A phenylalanine, flanked by an aspartate and a histidine and bracketed by two prolines, marks a loop of our target, a rhodanese-related sulfurtransferase from Rhodobacterales. The binder is a nanobody, numbered sequentially rather than by an antibody scheme. All structures and binding effects here are model predictions, so experiments might show something different.

Target: MLNFMMGRQATASRMSPQEAVTKSKNGEVIVVDVRDHNELMMTGKAEGAVHIPLSVLQMQVNPSSPDFHPALDTSKPIAVYCASGARSSMAAQVFQQHGFDEVHNIGGLGHWQMAGGNIERA

Starting nanobody: QVQLVESGGGLVQAGGSLRLSCAASGNIASVYRVGWYRQTPGSQRELVATIQNKDGRYAGNTNYVDSVKGRFTISGDNAKNTVYLQMSSLKPEDTAVYYCNLSQWDRDTDRVYNYWGQGTQVTVSS

A model of the two together, with the target as the first chain:
Amino acid sequence: MLNFMMGRQATASRMSPQEAVTKSKNGEVIVVDVRDHNELMMTGKAEGAVHIPLSVLQMQVNPSSPDFHPALDTSKPIAVYCASGARSSMAAQVFQQHGFDEVHNIGGLGHWQMAGGNIERA
Amino acid sequence: QVQLVESGGGLVQAGGSLRLSCAASGNIASVYRVGWYRQTPGSQRELVATIQNKDGRYAGNTNYVDSVKGRFTISGDNAKNTVYLQMSSLKPEDTAVYYCNLSQWDRDTDRVYNYWGQGTQVTVSS
């Protein structure tokens, strides 16, 4: 399922978790885990994902900040997940405010796993 | 530890030029970005320019705040581990303390570390 309109923002279609798994392996999307550190310690994170807790996201996604995360690239799509999707929805808005043109909420780590994504331990 | 030594600040007339230098030493193996920030009293530090370090070379992407584009140029000398800010066509609003910043990324722990110099004053008189 590729085509989804975000009504409030009139933005592009939503990337599915399966698309995110495939594109992450090819380096075509940056997957971001916005959960807290303790959650990663319990479950691991999506293989290859950048970990940026929602609490510090504003500082780490701003390209003008010295805290800009080195694994981020404003020229690539972002696929963000959390435990269930609520925090990743907020995170998507933060990315969009900082010049990331294509940002997708792919739900939770469980959706990544069900799509065949690998988990790496923290 | 990383140590940063800034130099090249001073007093200059509007329209003039200065070249700032930031020499880095210590454990700099994982540096990924070096840059210049500036600050006036009562304000937060503002980005001026950054240059990415890719594979030990200051030849990666640069970024500039709009107010200095076309006037300032950031560059690096890999042999000296030094980053420069060439400042031309200086204006009174460029008056500030300029700080060198170096960012490292420890991929094993996924932590970002920032180091700052002591700052160098640039004063542009009209």
């Amino acid at each position: 399922m590729l085509n989804f309109m975000m009504g409030r923002q009139a933005t592009a279609s939503r990337m599915s978790p399966q698309e995110a798994v495939t594109k992450s392996k090819n380096g075509e999307v940056i997957v971001v885990d916005v959960r807290d550190h303790n959650e990663l310690m319990m479950t691991g994170k999506a293989e290859g994902a950048v970990h940026i807790p929602l609490s510090v996201l504003q500082m780490q996604v701003n390209p003008s900040s010295p805290d800009f995360h080195p694994a981020l690239d404003t020229s690539k799509p972002i696929a963000v997940y959390c435990a269930s999707g609520a925090r990743s929805s907020m995170a998507a808005q933060v990315f969009q405010q900082h010049g990331f043109d294509e940002v997708h909420n792919i739900g939770g780590l469980g959706h990544w796993q069900m799509a065949g994504g690998n988990i790496e331990r923290a | 530890q990383v140590q940063l030594v800034e130099s090249g600040g001073g007093l200059v007339q509007a329209g003039g030029s200065l070249r700032l230098s930031c020499a880095a030493s210590g454990n700099i193996a994982s540096v990924y970005r070096v840059g210049w920030y500036r600050q006036t009293p009562g304000s937060q530090r503002e980005l001026v320019a950054t240059i990415q370090n890719k594979d030990g070379r200051y030849a990666g992407n640069t970024n500039y705040v709009d107010s200095v584009k076309g006037r300032f140029t950031i560059s690096g000398d890999n042999a000296k581990n030094t980053v420069y800010l060439q400042m031309s066509s200086l204006k009174p609003e460029d008056t500030a303390v300029y700080y060198c910043n170096l960012s490292q990324w420890d991929r094993d722990t996924d932590r970002v570390y920032n180091y700052w110099g002591q700052g160098t004053q640039v004063t542009v008189s009209s």

Each design makes its swaps in the incumbent, the best nanobody so far, and is compared with it.

What happens with p.Ser103Ala in CDR3, when the starting nanobody has no reliable pose from which to read the serine's contacts? The result is a predicted gain, and this design becomes the incumbent. Ala103 holds no consistent contact with the target, so contacts do not explain the benefit.

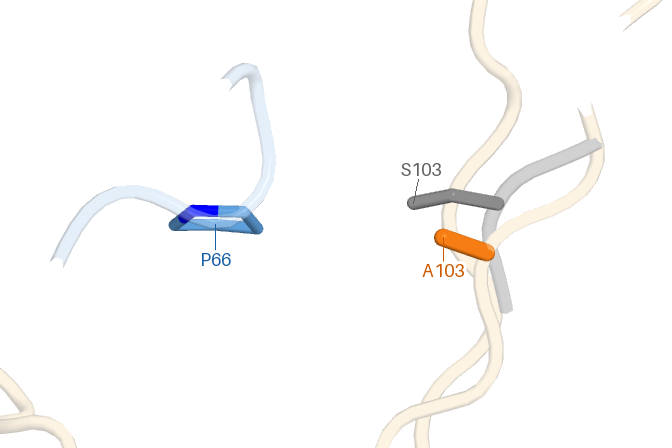
The p.Ser103Ala swap near target Pro66, with the old side chain gray, the new one orange and target residues blue. Dashes in these pictures mark polar contacts in a single prediction; the text follows the consensus of the predictions, so the two can differ.

In CDR3, Asn101 grazes target Pro66, while Trp105 lies against target His69, Pro70 and Ala71. How do p.Asn101Val and p.Trp105Ile fare together? They bring a large predicted loss, with no dependable pose. Isoleucine may be too small to replace the broad indole ring, though either swap could be responsible.

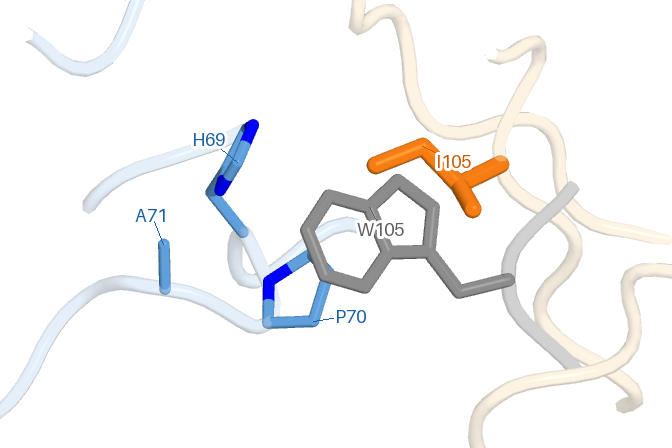
The p.Trp105Ile swap beside target His69, Pro70 and Ala71.

What if p.Asn101Val is paired with p.Asn114Ser, at a CDR3 residue that rests on target Pro66 and hydrogen-bonds to its backbone and to Asp67? This design is expected to be a weaker binder. Its pose is uncertain, perhaps because the shorter serine cannot reach those partners, but valine may contribute too.

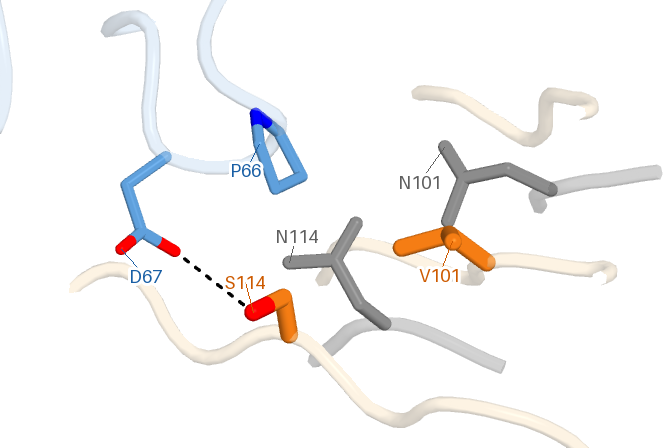
The p.Asn114Ser and p.Asn101Val swaps near target Pro66 and Asp67.

Ala29 in CDR1 has no regular target partner, whereas Trp105 covers target His69 through Ala71. What comes of p.Ala29Tyr with p.Trp105Tyr? The pair is predicted to be very harmful, and no clear pose emerges. An aromatic ring alone may not suffice at 105, or the added bulk at 29 may interfere.

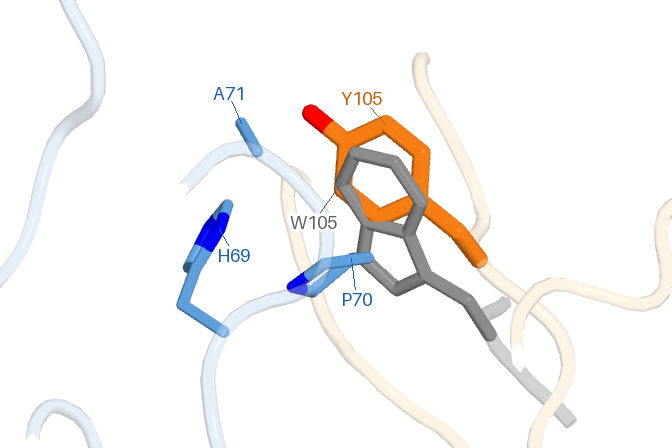
The p.Trp105Tyr swap beside target His69, Pro70 and Ala71.

Like Asn114, Arg33 in CDR1 leans on target Pro66 and hydrogen-bonds to its backbone. What do p.Arg33Tyr and p.Asn114Leu do? A large loss is predicted, and the binder's placement becomes unreliable. Leucine's side chain cannot hydrogen-bond and tyrosine lacks arginine's flexible reach, so both could suit this backbone poorly.

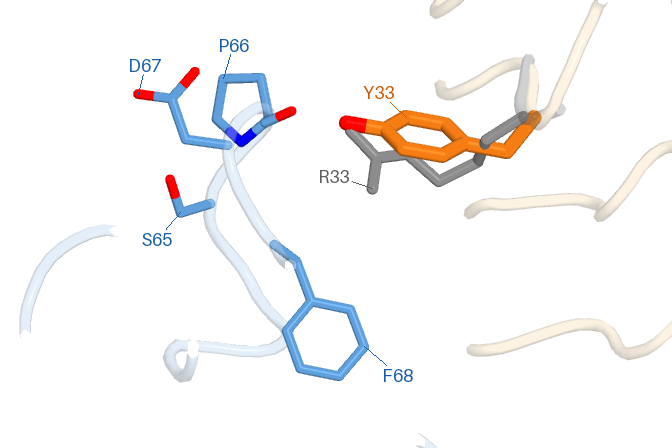
The p.Arg33Tyr swap, overlaid on the earlier pose, with target Ser65 through Phe68.

Asn101 only brushes target Pro66, so how much does p.Asn101Gln matter? On its own, it is expected to make a much weaker binder, without a settled pose. So faint a contact does not explain this; the extra methylene might disturb the base of CDR3.

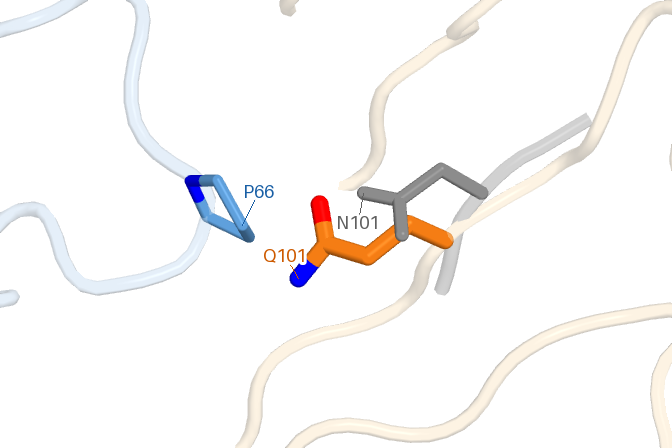
The p.Asn101Gln swap near target Pro66.

Consider p.Arg33Val, at the arginine bonded to target Pro66, with p.Val112Ser, at a CDR3 residue nestled against target Pro70. Which way does this go? The swaps are predicted to be strongly harmful, leaving no trustworthy pose. One removes a hydrogen-bond donor and the other a nonpolar surface, and either might matter.

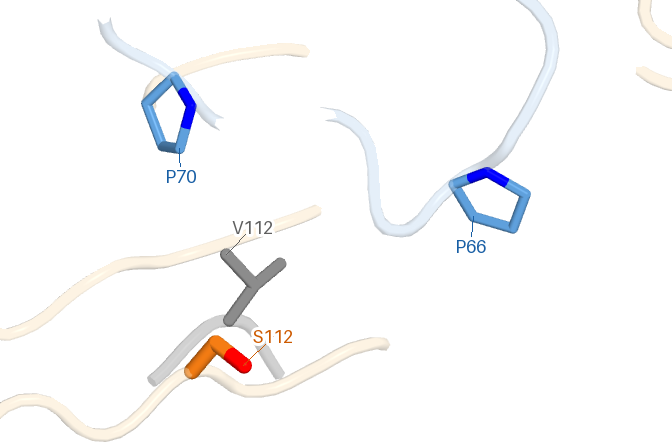
The p.Val112Ser swap, overlaid on the earlier pose, with target Pro66 and Pro70.

How about p.Asn101Phe with p.Asn114Asp, replacing the asparagine that skims target Pro66 and the one bonded to Pro66 and Asp67? The predicted loss is large, and the pose is undefined. Aspartate's side chain cannot donate a hydrogen bond and may repel Asp67, while phenylalanine could crowd its surroundings.

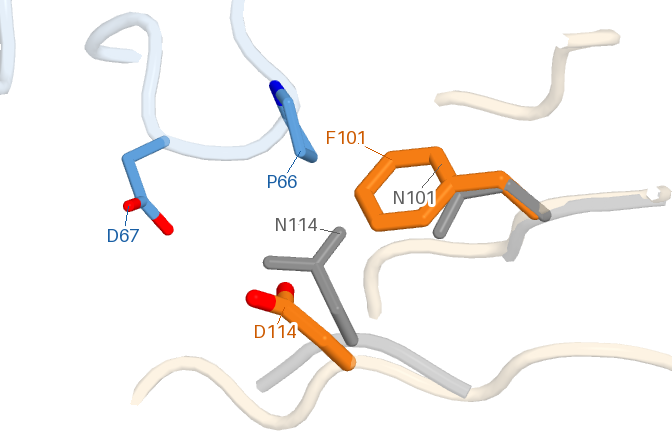
The p.Asn114Asp and p.Asn101Phe swaps, overlaid on the earlier pose, with target Pro66 and Asp67.

In CDR3, Asp110 hydrogen-bonds to target His69, and Val112 sits against target Pro70. What follows from p.Asp110Asn and p.Val112Ile? This design is expected to be a stronger binder and takes over as incumbent. Asn110 keeps the His69 bond and adds one to the backbone of target His51, Ile112 spreads across target Asp67, His69 and Pro70, and Arg33 gains a bond to the backbone of target Phe68. The new amide and the extra carbon may both help, but their shares are unknown.

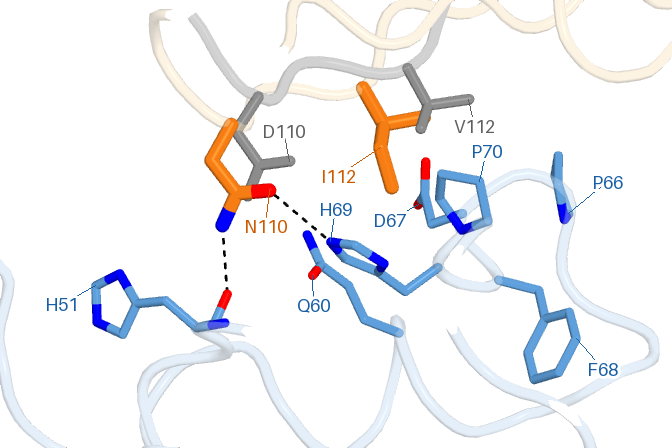
The p.Val112Ile and p.Asp110Asn swaps with target His51, Gln60 and Pro66 through Pro70.

Arg33 now bonds to the backbones of target Pro66 and Phe68 while resting on Pro66. What does p.Arg33Met do? This single swap is predicted to be very harmful, and no convincing pose remains. Methionine is long but uncharged and donates no side-chain hydrogen bonds, which suggests that length is not enough.

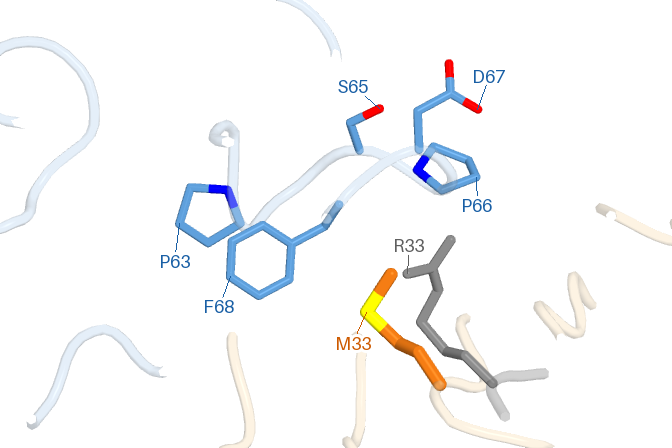
The p.Arg33Met swap with target Pro63 and Ser65 through Phe68.

Ala103 lightly touches target Pro66, and Asn114 bonds to Pro66 and Asp67. Where do p.Ala103Ile and p.Asn114Ile lead? They give a large predicted loss and an unresolved pose. Branched side chains may crowd the proline, and position 114 also loses its amide.

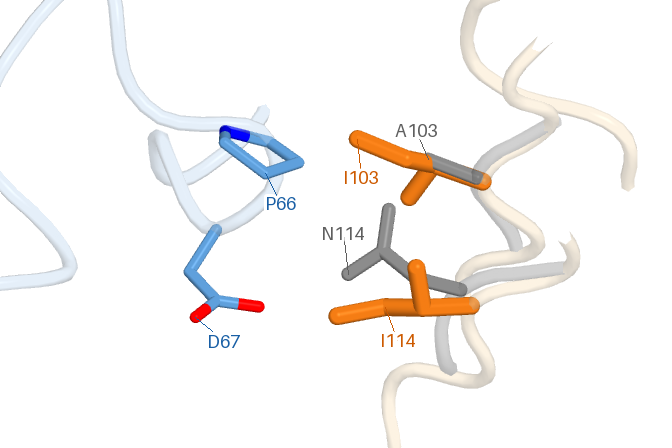
The p.Asn114Ile and p.Ala103Ile swaps, overlaid on the earlier pose, with target Pro66 and Asp67.

Tyr32 in CDR1 bonds to the backbone of target Phe68 and lies on Pro70. What if p.Tyr32Val accompanies p.Asn114Asp, at the partner of target Pro66 and Asp67? Expect a much weaker binder, with no firm placement. Charge repulsion from Asp67 is again plausible, but the valine's effect cannot be separated out.

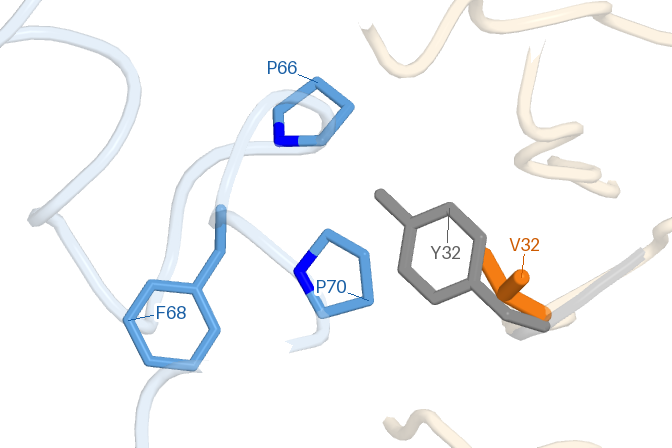
The p.Tyr32Val swap, overlaid on the earlier pose, with target Pro66, Phe68 and Pro70.

Does p.Tyr58Phe register, at a CDR2 residue with no lasting target contact? It is predicted to be harmless but no improvement, so the incumbent stays. Phe58 does not engage the target either, and the missing hydroxyl probably has no interface role.

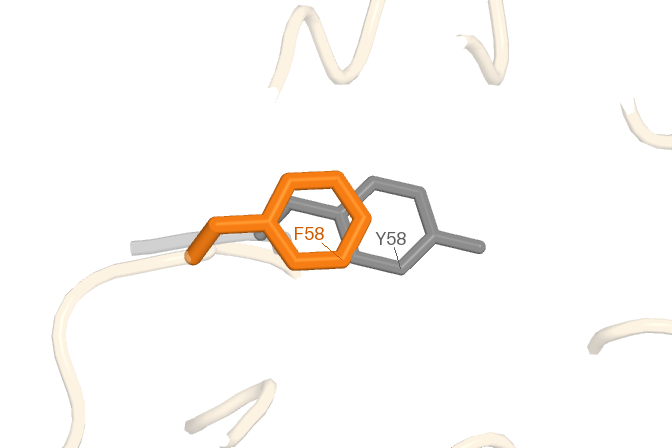
The p.Tyr58Phe swap, with no target residue close enough to draw.

Ala103 skims target Pro66, and Asn110 bonds to target His69 and the His51 backbone. What is the effect of p.Ala103Ser with p.Asn110Ser? The predicted loss is large. Ser103 still skims Pro66, but Ser110 loses steady contact, probably being too short for the histidines. The swap at 103 also undoes an earlier gain, so both may contribute.

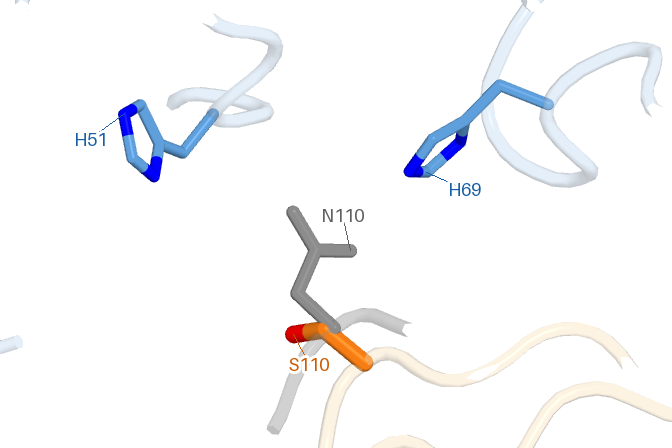
The p.Asn110Ser swap near target His51 and His69.

How does p.Arg33Lys fare, keeping a positive charge where arginine bonds to the backbones of target Pro66 and Phe68? It is predicted to be harmful. Lys33 merely brushes target Ser65, Pro66 and Phe68, suggesting that its amine cannot span the backbone as the forked guanidinium does.

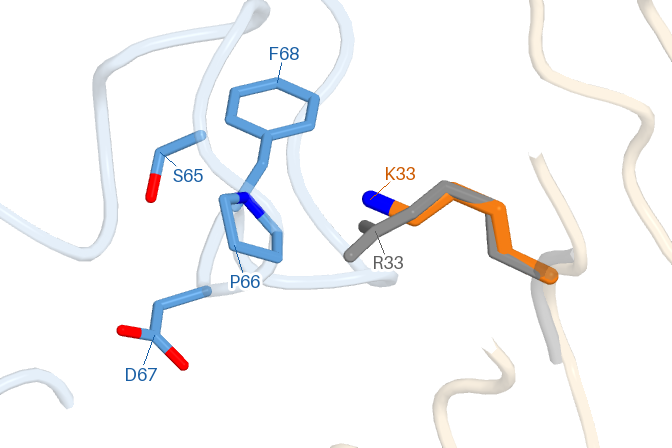
The p.Arg33Lys swap with target Ser65 through Phe68.

And p.Arg33Trp with p.Asn114Leu, replacing side chains that both bond to the backbone of target Pro66? A far weaker binder is expected, and its pose is in doubt. Largely hydrophobic replacements may leave that polar backbone without partners, though neither swap is tested alone.

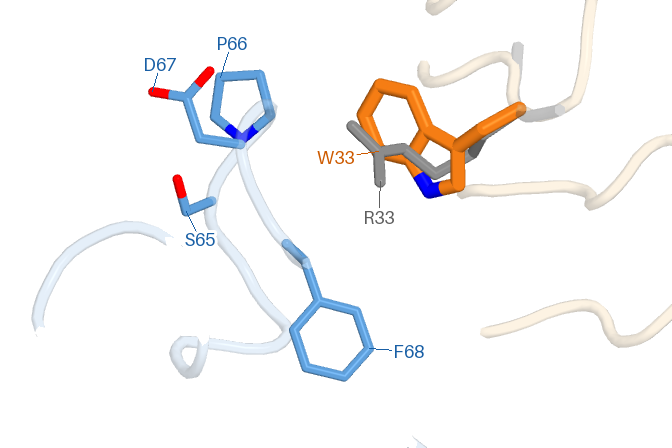
The p.Arg33Trp swap, overlaid on the earlier pose, with target Ser65 through Phe68.

Tyr32 contacts target Phe68 and Pro70, while Arg57 in CDR2 has no steady partner. What do p.Tyr32Ser and p.Arg57Lys bring? The answer is a large predicted gain, and a new incumbent. Ser32 only grazes Pro70 and Lys57 remains unengaged, but the binder's Val31 now meets target Pro70 and Ala71, and Arg33 shifts its packing from Pro66 to Phe68. Asn110 gives up its bond to target His69, and Asn114 its bond to Asp67. Removing the ring may let CDR1 settle differently, although neither swap can take sole credit.

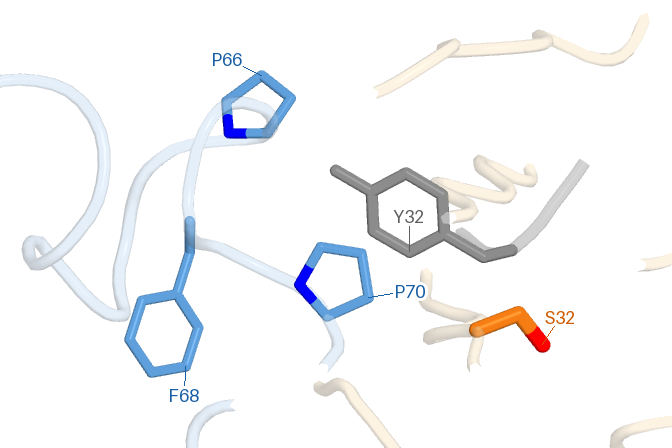
The p.Tyr32Ser swap near target Pro66, Phe68 and Pro70.

With Ser32 grazing target Pro70, and Arg33 resting on Phe68 and bonded to the Pro66 and Phe68 backbones, what do p.Ser32Lys and p.Arg33Lys change? The pair is predicted to be about neutral, and the incumbent stands. Lys32 still grazes Pro70, and Lys33 lies against Phe68 and Pro70 without the backbone bonds. Framework Tyr37 gains bonds to the backbones of target Ser64 and Ser65, while Trp105 leaves target Val50. These rearrangements may offset one another, so the cost of lysine at 33 seems to depend on context.

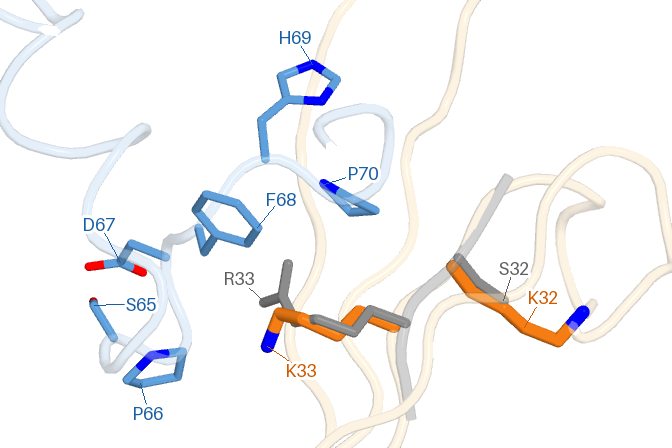
The p.Arg33Lys and p.Ser32Lys swaps with target Ser65 through Pro70.

The best design overall carries p.Tyr32Ser, p.Arg57Lys, p.Ser103Ala, p.Asp110Asn and p.Val112Ile. It is expected to be a much stronger binder than the start, and its interface is modelled with confidence.

Final nanobody: QVQLVESGGGLVQAGGSLRLSCAASGNIASVSRVGWYRQTPGSQRELVATIQNKDGKYAGNTNYVDSVKGRFTISGDNAKNTVYLQMSSLKPEDTAVYYCNLAQWDRDTNRIYNYWGQGTQVTVSS

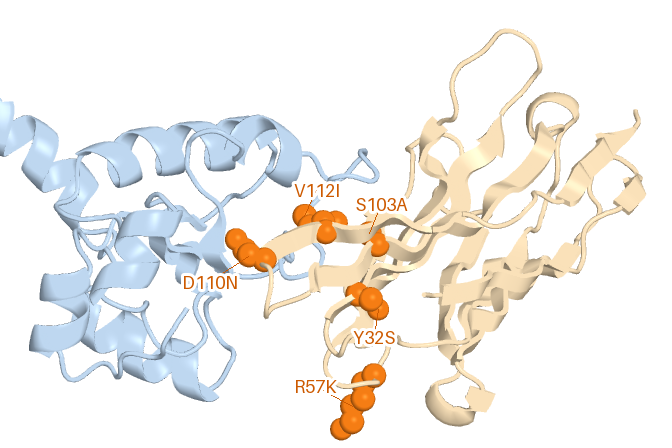
The final complex, with the target pale blue, the binder pale orange and side chains that differ from the start as orange spheres.

So what does this target want? The predictions favor hydrogen-bond donors for the backbone of its Pro66 to Phe68 stretch, supplied by the binder's Arg33 and Asn114. They favor broad nonpolar cover around target Pro70, from Val31, Trp105 and Ile112, and an amide at 110 that reaches target His51. Framework Tyr37 and Trp116 also enclose target Pro66, Gln52 bonds to the backbones of target Pro70 and Leu72, and Asn61 bonds to target Asp73, though no swap tests these.

The predictions also favor small residues at binder positions 32 and 103, with lysine tolerated at 32 in one pairing, and keeping Asn101 despite its slight contact. They argue against hydrophobic replacements at 33 or 114, an acid at 114, and shrinking the side chains at 105, 110 or 112. Most of these warnings come from paired swaps; the most direct are against methionine at 33 and glutamine at 101.